# Substitutions in a minibinder against an Aureimonas monooxygenase

The target is an antibiotic biosynthesis monooxygenase from unclassified Aureimonas.

Target sequence: MSDKVFVFAQVIPHEGKADALREALQALVAHTRTEAGFIQYDLHESTEKPDHFAFYEVWADQAALDAHAGSNFMKAHSTRTAEWVQSVSIKTYCKI

Starting minibinder: DVEEEVDGVTITKADARALADDAGELMIELVELMLEEGSEELRKIYKEAVAELQAIADALQEEGEDPEANRAVAKALIRLIRLLKKYLQ

A model of the two together, with the target as the first chain:
Amino acid sequence: MSDKVFVFAQVIPHEGKADALREALQALVAHTRTEAGFIQYDLHESTEKPDHFAFYEVWADQAALDAHAGSNFMKAHSTRTAEWVQSVSIKTYCKI
Amino acid sequence: DVEEEVDGVTITKADARALADDAGELMIELVELMLEEGSEELRKIYKEAVAELQAIADALQEEGEDPEANRAVAKALIRLIRLLKKYLQ
């Protein structure tokens, strides 16, 4: 049994693009929850900085995360939303 | 006919997930169209599609393979894809 992978990601939109990004991120959540190896994929909005978004993710193993990150869907999503995104931070962890 | 496309065919979760990929890509296109046109109808269809995908995701997370459940999911996805394509034309 492979170890689960935990991901904390932040996505910050360009000024004026938060509503567009929020809609696209909700579509991303809906699709990602259909993927093999998905365990948890939750979208959050910062209480301190409105319109800053964060993901908490749990994947069954590294292969599942890699498949998600390299999928045709993720490529399409990233391409179509690129103009709305100021920055992305993605950090992965294993549980100790 | 959706029923004819999947009736009597063994459908795996992997088959259904391929359809979910197609639906997901169409939903991103719908977001772009909503931003261009501002249609309230398109927003409503998008929200309904998100809810449908969530229900499908829940079904796909059930343990094991159940061909009848998988066929039901595939039928729902095919209907969703056809609906989304209708609004994207």

All structures, and all verdicts on whether a change helps or hurts binding, are computed rather than measured.

## G24→R and E29→G

With G24→R and E29→G, binding would probably be severely compromised. Both sit in binder helix 2, where G24 grazes target H31 and F73, and E29 forms a salt bridge with target R80. No reliable complex emerges. Arginine may not fit, or the new glycine may cost both the bridge and helix stability. The starting sequence remains the working design.

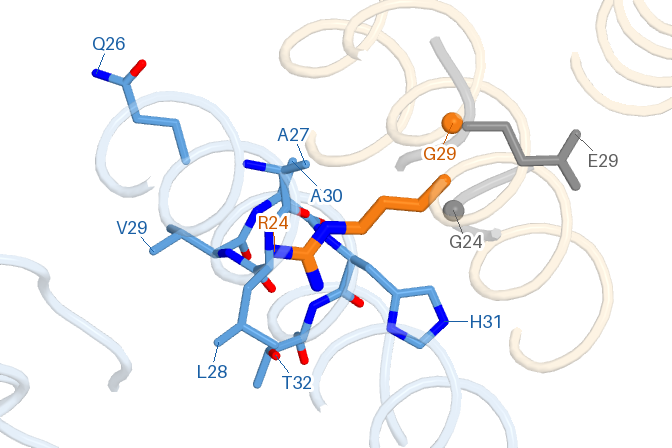
G24→R and E29→G laid onto the earlier pose near target A27, A30 and H31, with old side chains gray, new ones orange and target residues blue. These views use one predicted model apiece and draw its polar contacts as dashes; some don't hold up in repeat predictions, and the text doesn't count them.

## E32→V

The E32→V variant's predicted grip is tighter than before. In binder helix 2, valine gives up glutamate's salt bridge with target R80 but still rests against that residue. A compact nonpolar group may suit the arginine's hydrocarbon stem, though the contacts alone don't explain the gain. This candidate becomes the working design.

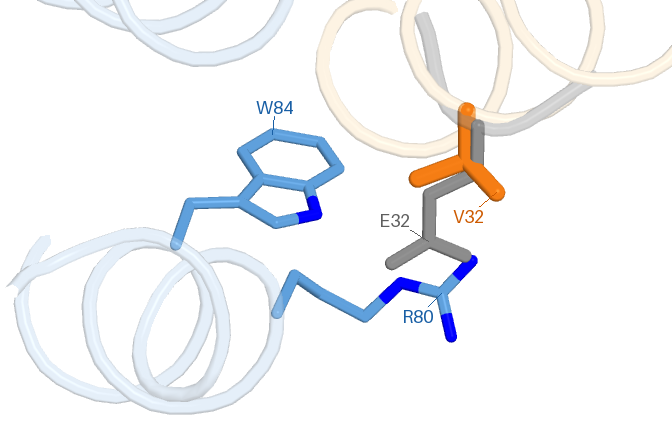
E32→V beside target R80 and W84.

## R17→T and L60→Y

For the binder carrying R17→T and L60→Y, modelled association is strongly disfavored relative to the working design. Binder R17, in helix 2, hydrogen bonds to the backbone of target T34, which L60 touches from helix 3. The candidate has no dependable placement. Threonine may be too short to reach, or tyrosine too large to fit.

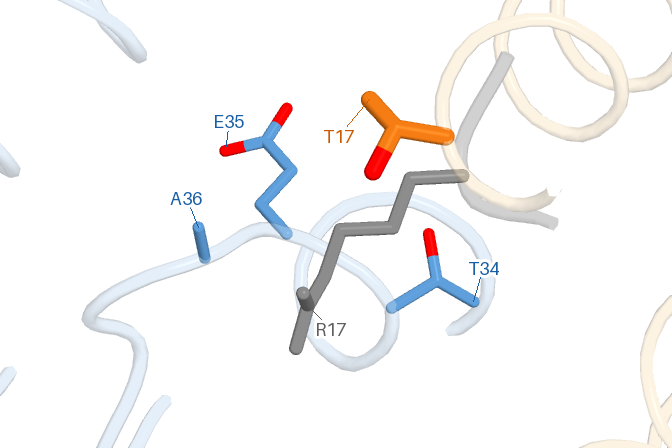
R17→T superimposed on the earlier pose, with target T34, E35 and A36.

## G24→V and V50→M

The G24→V, V50→M variant looks like a far worse binder in the prediction. Binder G24 only brushes target H31 and F73, as V50 in helix 3 does target A30. With both enlarged, the binder finds no convincing position, so light contact may not mean spare room.

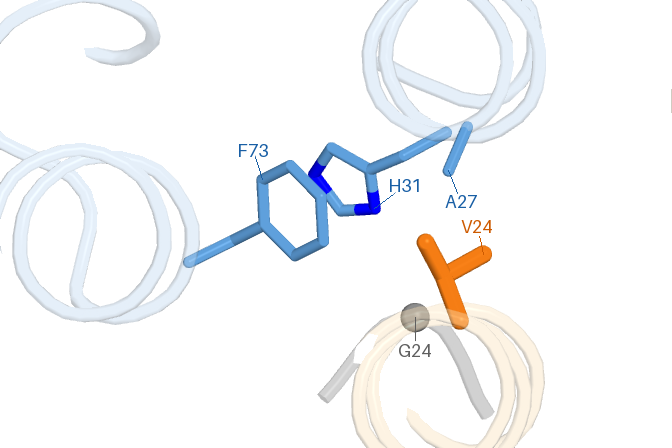
G24→V among target A27, H31 and F73.

## R17→Y and Q54→R

If R17→Y and Q54→R were made, binding would probably suffer badly. Tyrosine still lies along target T34, E35 and A36 but loses the hydrogen bond to T34's backbone. In binder helix 3, R54 brings a positive charge near target R33, which glutamine only skimmed. Either could hurt. Binder I28 also leaves target F73 and A76, and new contacts with target H31 and N72 don't compensate.

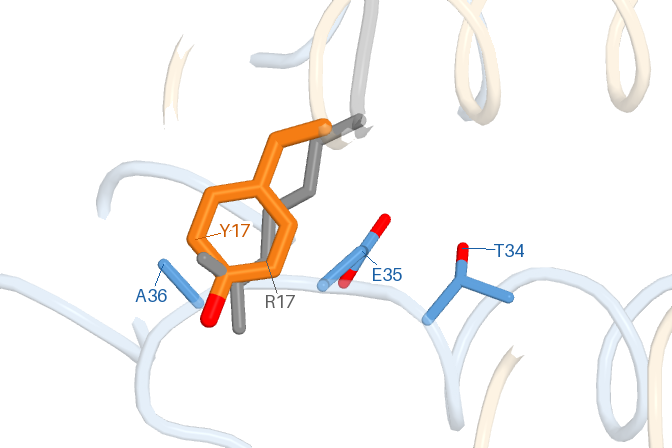
R17→Y against target T34, E35 and A36.

## D21→K and E25→K

With D21→K and E25→K, the computed grip is much looser. In binder helix 2, D21 hydrogen bonds to target H31, while E25 sits at the edge of target N72 and F73. Reversing both charges leaves no trustworthy bound structure, perhaps because lysine cannot accept a hydrogen bond as aspartate can.

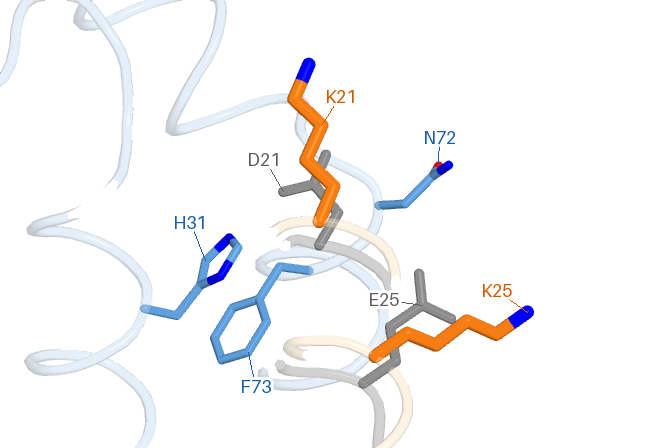
D21→K and E25→K near target H31, N72 and F73.

## V31→Q and Y46→K

Association is predicted to be heavily disfavored with V31→Q and Y46→K. Binder V31, in helix 2, rests on target E23 and A24, and Y46, in helix 3, hydrogen bonds to the backbone of target E23 and A27. The new arrangement is uncertain, but flexible polar side chains may cover this alanine-rich surface poorly.

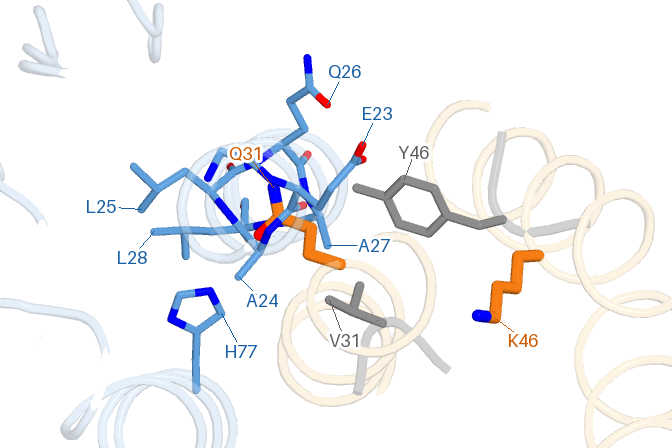
V31→Q and Y46→K overlaid on the earlier pose, near target E23, A24 and A27.

## E25→S and A57→H

The E25→S, A57→H candidate looks like a much weaker binder when modelled, with no settled docking. Binder E25 has only marginal contact with target N72 and F73, whereas A57 in helix 3 sits against target R33 and T34. Crowding by histidine is plausible, although the pair doesn't isolate it.

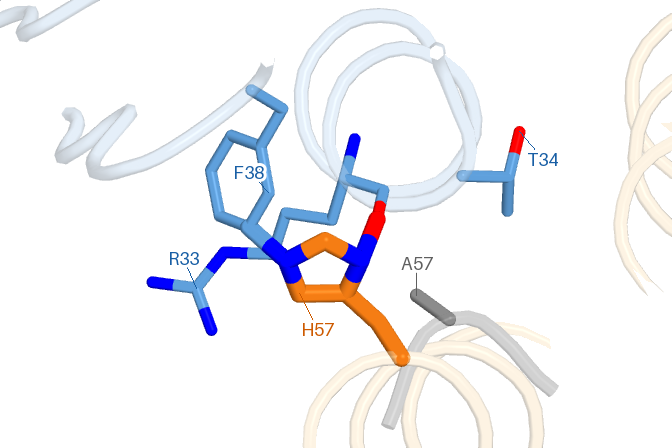
A57→H beside target R33, T34 and F38.

## A57→S

If A57→S were made alone, binding would probably be compromised. Serine keeps alanine's contacts with target R33 and T34 and adds a hydrogen bond to R33's backbone, while binder Q61 gains one to target E35's backbone. These contacts don't explain the decline, though stripping water from a hydroxyl may cost more than the bonds repay.

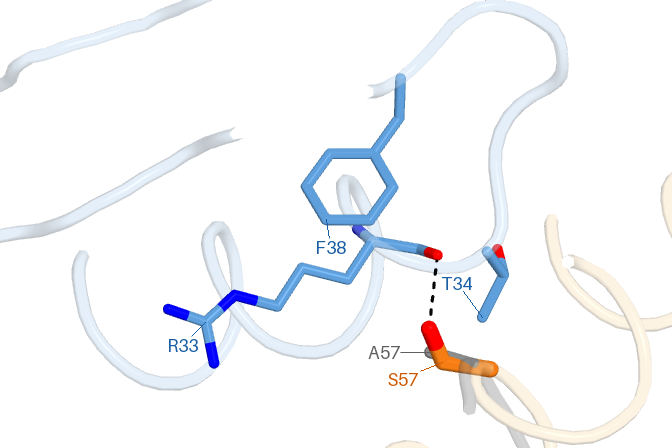
A57→S with target R33, T34 and F38.

## V31→K and V32→D

The V31→K, V32→D variant's expected grip is looser than the working design's. Lysine turns valine's contact with target E23 into a salt bridge and touches target A24 and W84, while aspartate adds a bridge to target R80. However, binder M34 and L35 lose contact with target E23 and A20, respectively. That lost packing may outweigh the new charge pairs.

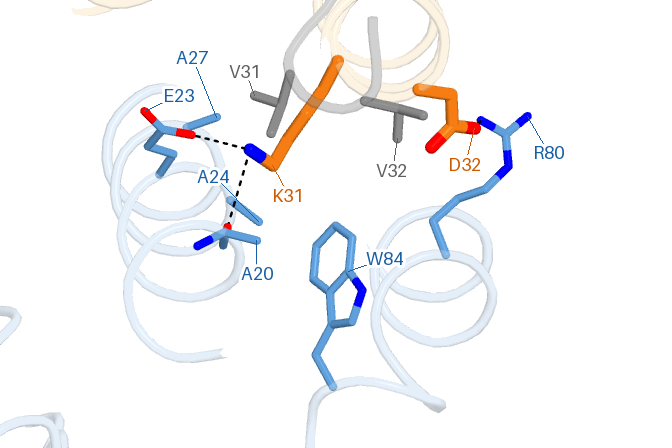
V31→K and V32→D facing target E23, A24, R80 and W84.

## R17→Y

For the binder carrying only R17→Y, computed association is strongly disfavored. The ring touches target T34 and A36, but arginine's hydrogen bond to T34's backbone and its contact with target E35 disappear. Binder I28 also slips off target A76. Tyrosine is therefore damaging even without Q54→R, probably because it cannot reproduce arginine's hold on this helix end and loop.

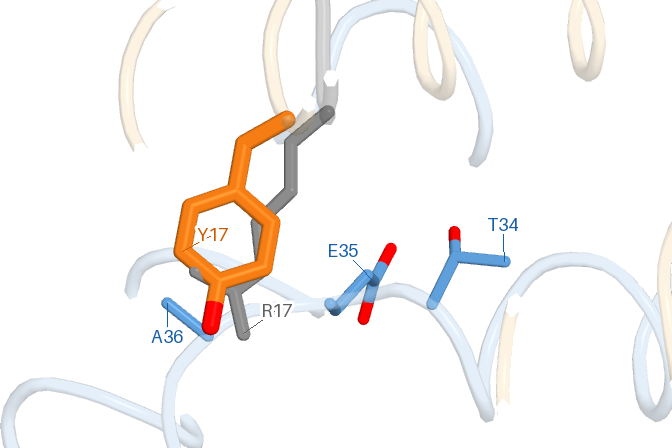
R17→Y alongside target T34, E35 and A36.

## A20→R and E25→Y

With A20→R and E25→Y, the candidate looks like a far poorer binder in the model. Binder A20, in helix 2, tucks its methyl against target T34, and E25 lies just at target N72 and F73. No credible complex forms, and either larger side chain might hold the helix away from the target.

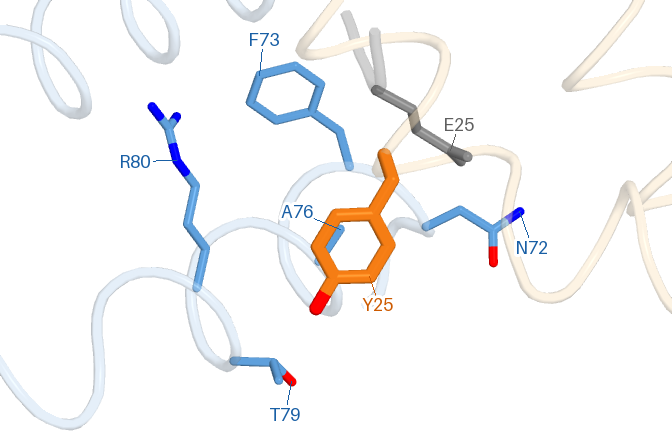
E25→Y near target N72, F73 and A76.

## L53→F and L60→H

Making L53→F and L60→H would probably weaken binding sharply. These leucines of binder helix 3 cover target A30 and T34, respectively. Rigid rings may fit that surface less well, but without a reliable bound structure neither can be singled out.

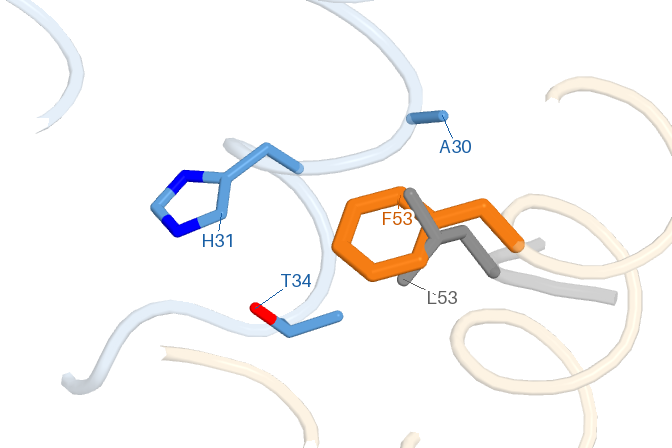
L53→F beside target A30, H31 and T34.

## R43→T and Y46→F

The R43→T, Y46→F variant's modelled grip is looser than before. In binder helix 3, threonine loses arginine's salt bridge to target E23 and makes no lasting contact. Phenylalanine stays against target E23 and A27 but lacks the hydroxyl that bonded to their backbone. Ring packing apparently cannot replace these polar links.

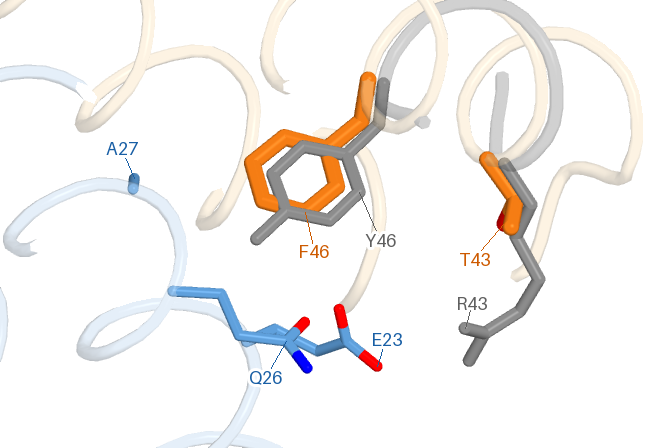
R43→T and Y46→F with target E23, Q26 and A27.

## D21→E and Q61→N

With D21→E and Q61→N, predicted association is favored over the working design. Where aspartate hydrogen bonded to target H31, the longer glutamate lies against it and bonds to the backbone of target N72 and F73. Binder A20's backbone now bonds to H31.

In binder helix 3, N61 keeps glutamine's hydrogen bond to target R33's backbone and its contact with target F38. The visible changes center on position 21, but neither substitution is tested alone. Both are carried forward.

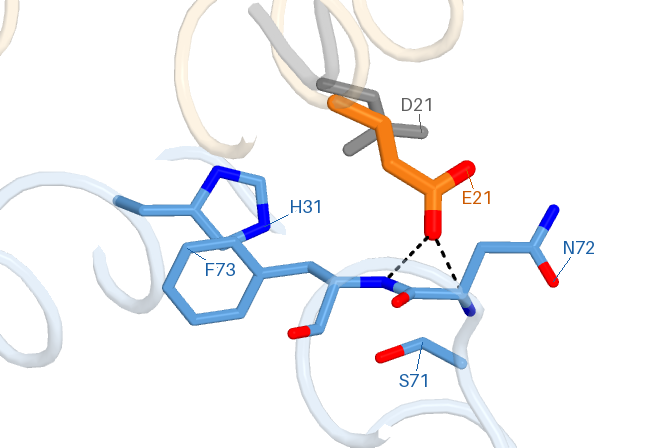
D21→E among target H31, S71, N72 and F73.

## A57→G and N61→E

The A57→G, N61→E variant looks like a much worse binder in the computation. Without its methyl, binder position 57 hardly reaches target R33 and T34, and glycine may also loosen the helix. Glutamate stays on target F38 but trades the bond to R33's backbone for a salt bridge. Binder E25 and I28 also lose contact with target F73 and A76, respectively.

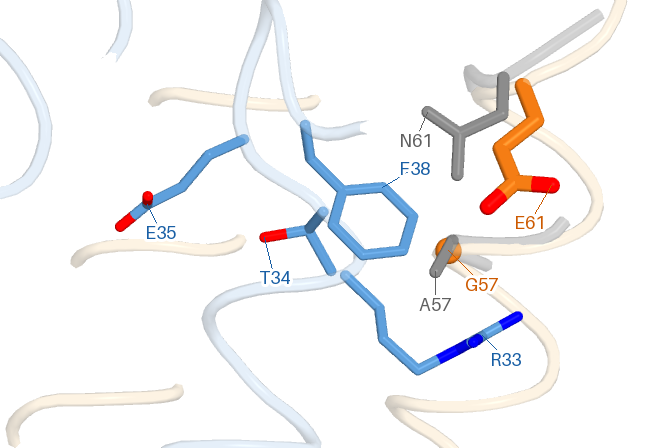
A57→G and N61→E near target R33, T34 and F38.

## N61→L

If N61→L were made, binding would probably be greatly impaired. Leucine cannot supply the hydrogen bond that asparagine and glutamine make to target R33's backbone, and the binder can no longer be placed with confidence. Together with the glutamate candidate, this suggests an amide matters here despite the nonpolar target F38 nearby.

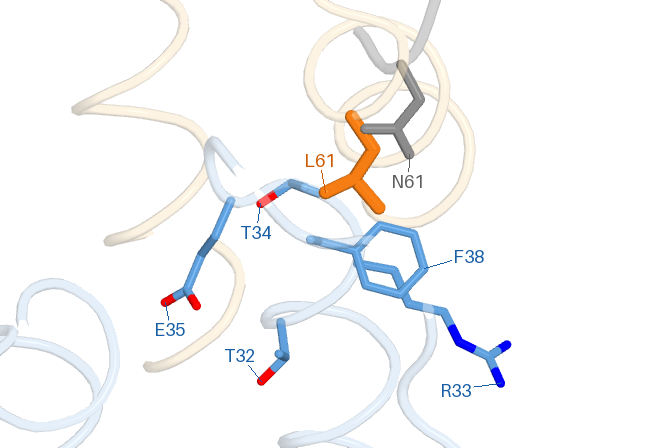
N61→L laid onto the earlier pose, beside target R33, E35 and F38.

## V31→L and V32→D

The V31→L, V32→D variant's predicted grip is tighter. Leucine keeps valine's contact with target A24 and extends to target W84, while aspartate adds a salt bridge to the packing against target R80. Binder K47 now pairs with target E23 and binder V50 meets target A27, although some contacts with target H31 and F73 go.

V32→D fared worse alongside K31, which hints that position 31 prefers a nonpolar side chain, though positions 21 and 61 have changed since. Both substitutions join the working design.

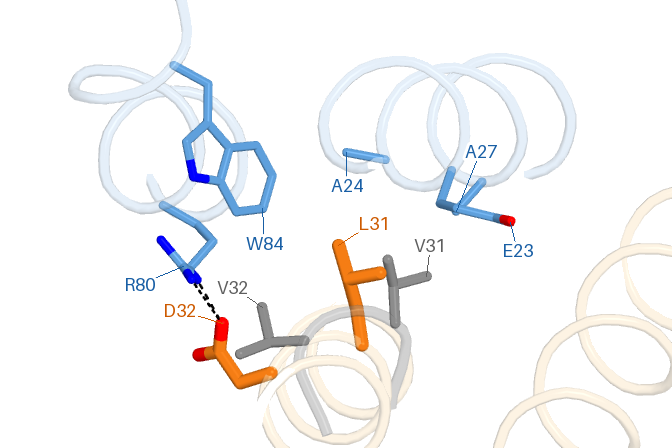
V31→L and V32→D facing target A24, R80 and W84.

## M27→L and I28→E

For the binder carrying M27→L and I28→E in helix 2, association is expected to be strongly disfavored. Leucine meets target A27 more fully than methionine does. Glutamate keeps contact with target F73 and R80 and gains a salt bridge and a backbone hydrogen bond to R80, but abandons isoleucine's contacts with target A76 and H77. Placing a charge in that packed patch is the likelier problem. Neither substitution is kept.

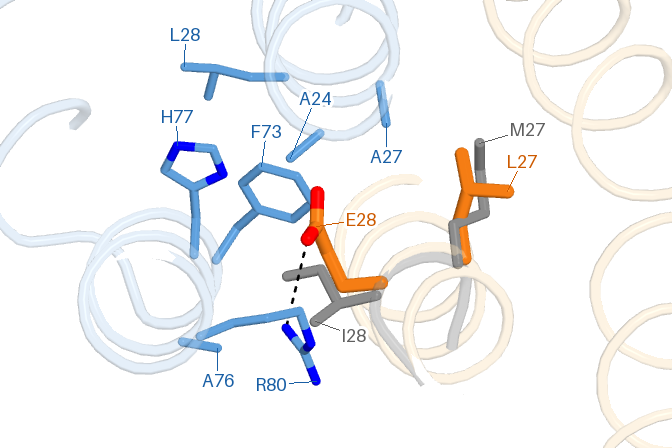
M27→L and I28→E near target A27, F73, A76, H77 and R80.

## What this target wants from a binder

The best design carries D21→E, V31→L, E32→D (by way of valine) and Q61→N, and is predicted to bind far better than the start.

Final sequence: DVEEEVDGVTITKADARALAEDAGELMIELLDLMLEEGSEELRKIYKEAVAELQAIADALNEEGEDPEANRAVAKALIRLIRLLKKYLQ

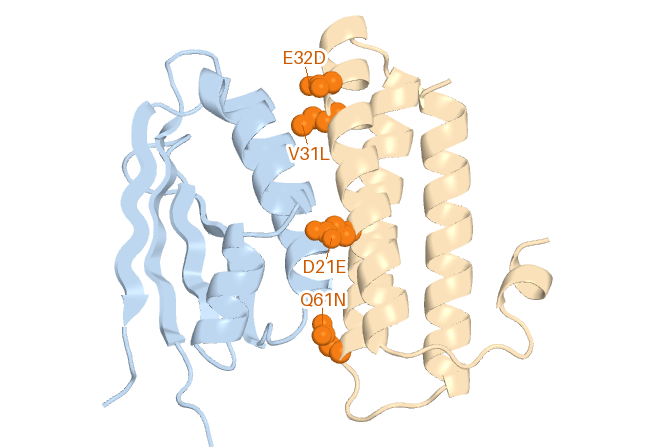
The final complex, with the target pale blue, the binder pale orange and side chains that differ from the start as orange spheres.

The predictions favor aliphatic side chains against the target's helices. Binder I28 covers target F73, A76, H77 and R80, binder L31 and L35 meet target W84, and binder L53 and L60 flank target T34. Where the fit appears close, they favor keeping glycine at binder position 24 and alanine at 20 and 57.

They also favor polar groups that reach the target's backbone: binder R17 to target T34, E21 to target N72 and F73, Y46 to target E23, and an amide at 61 to target R33. Binder R43 and K47 complement target E23, while either valine or, alongside L31, aspartate at binder position 32 suits target R80.

The predictions argue against adding bulk at close contacts, removing those backbone hydrogen bonds, or gaining a salt bridge at the expense of packing by binder I28, L35 or A57. Most substitutions come in pairs, so the evidence is most direct at binder positions 17, 32, 57 and 61, each of which is also changed alone.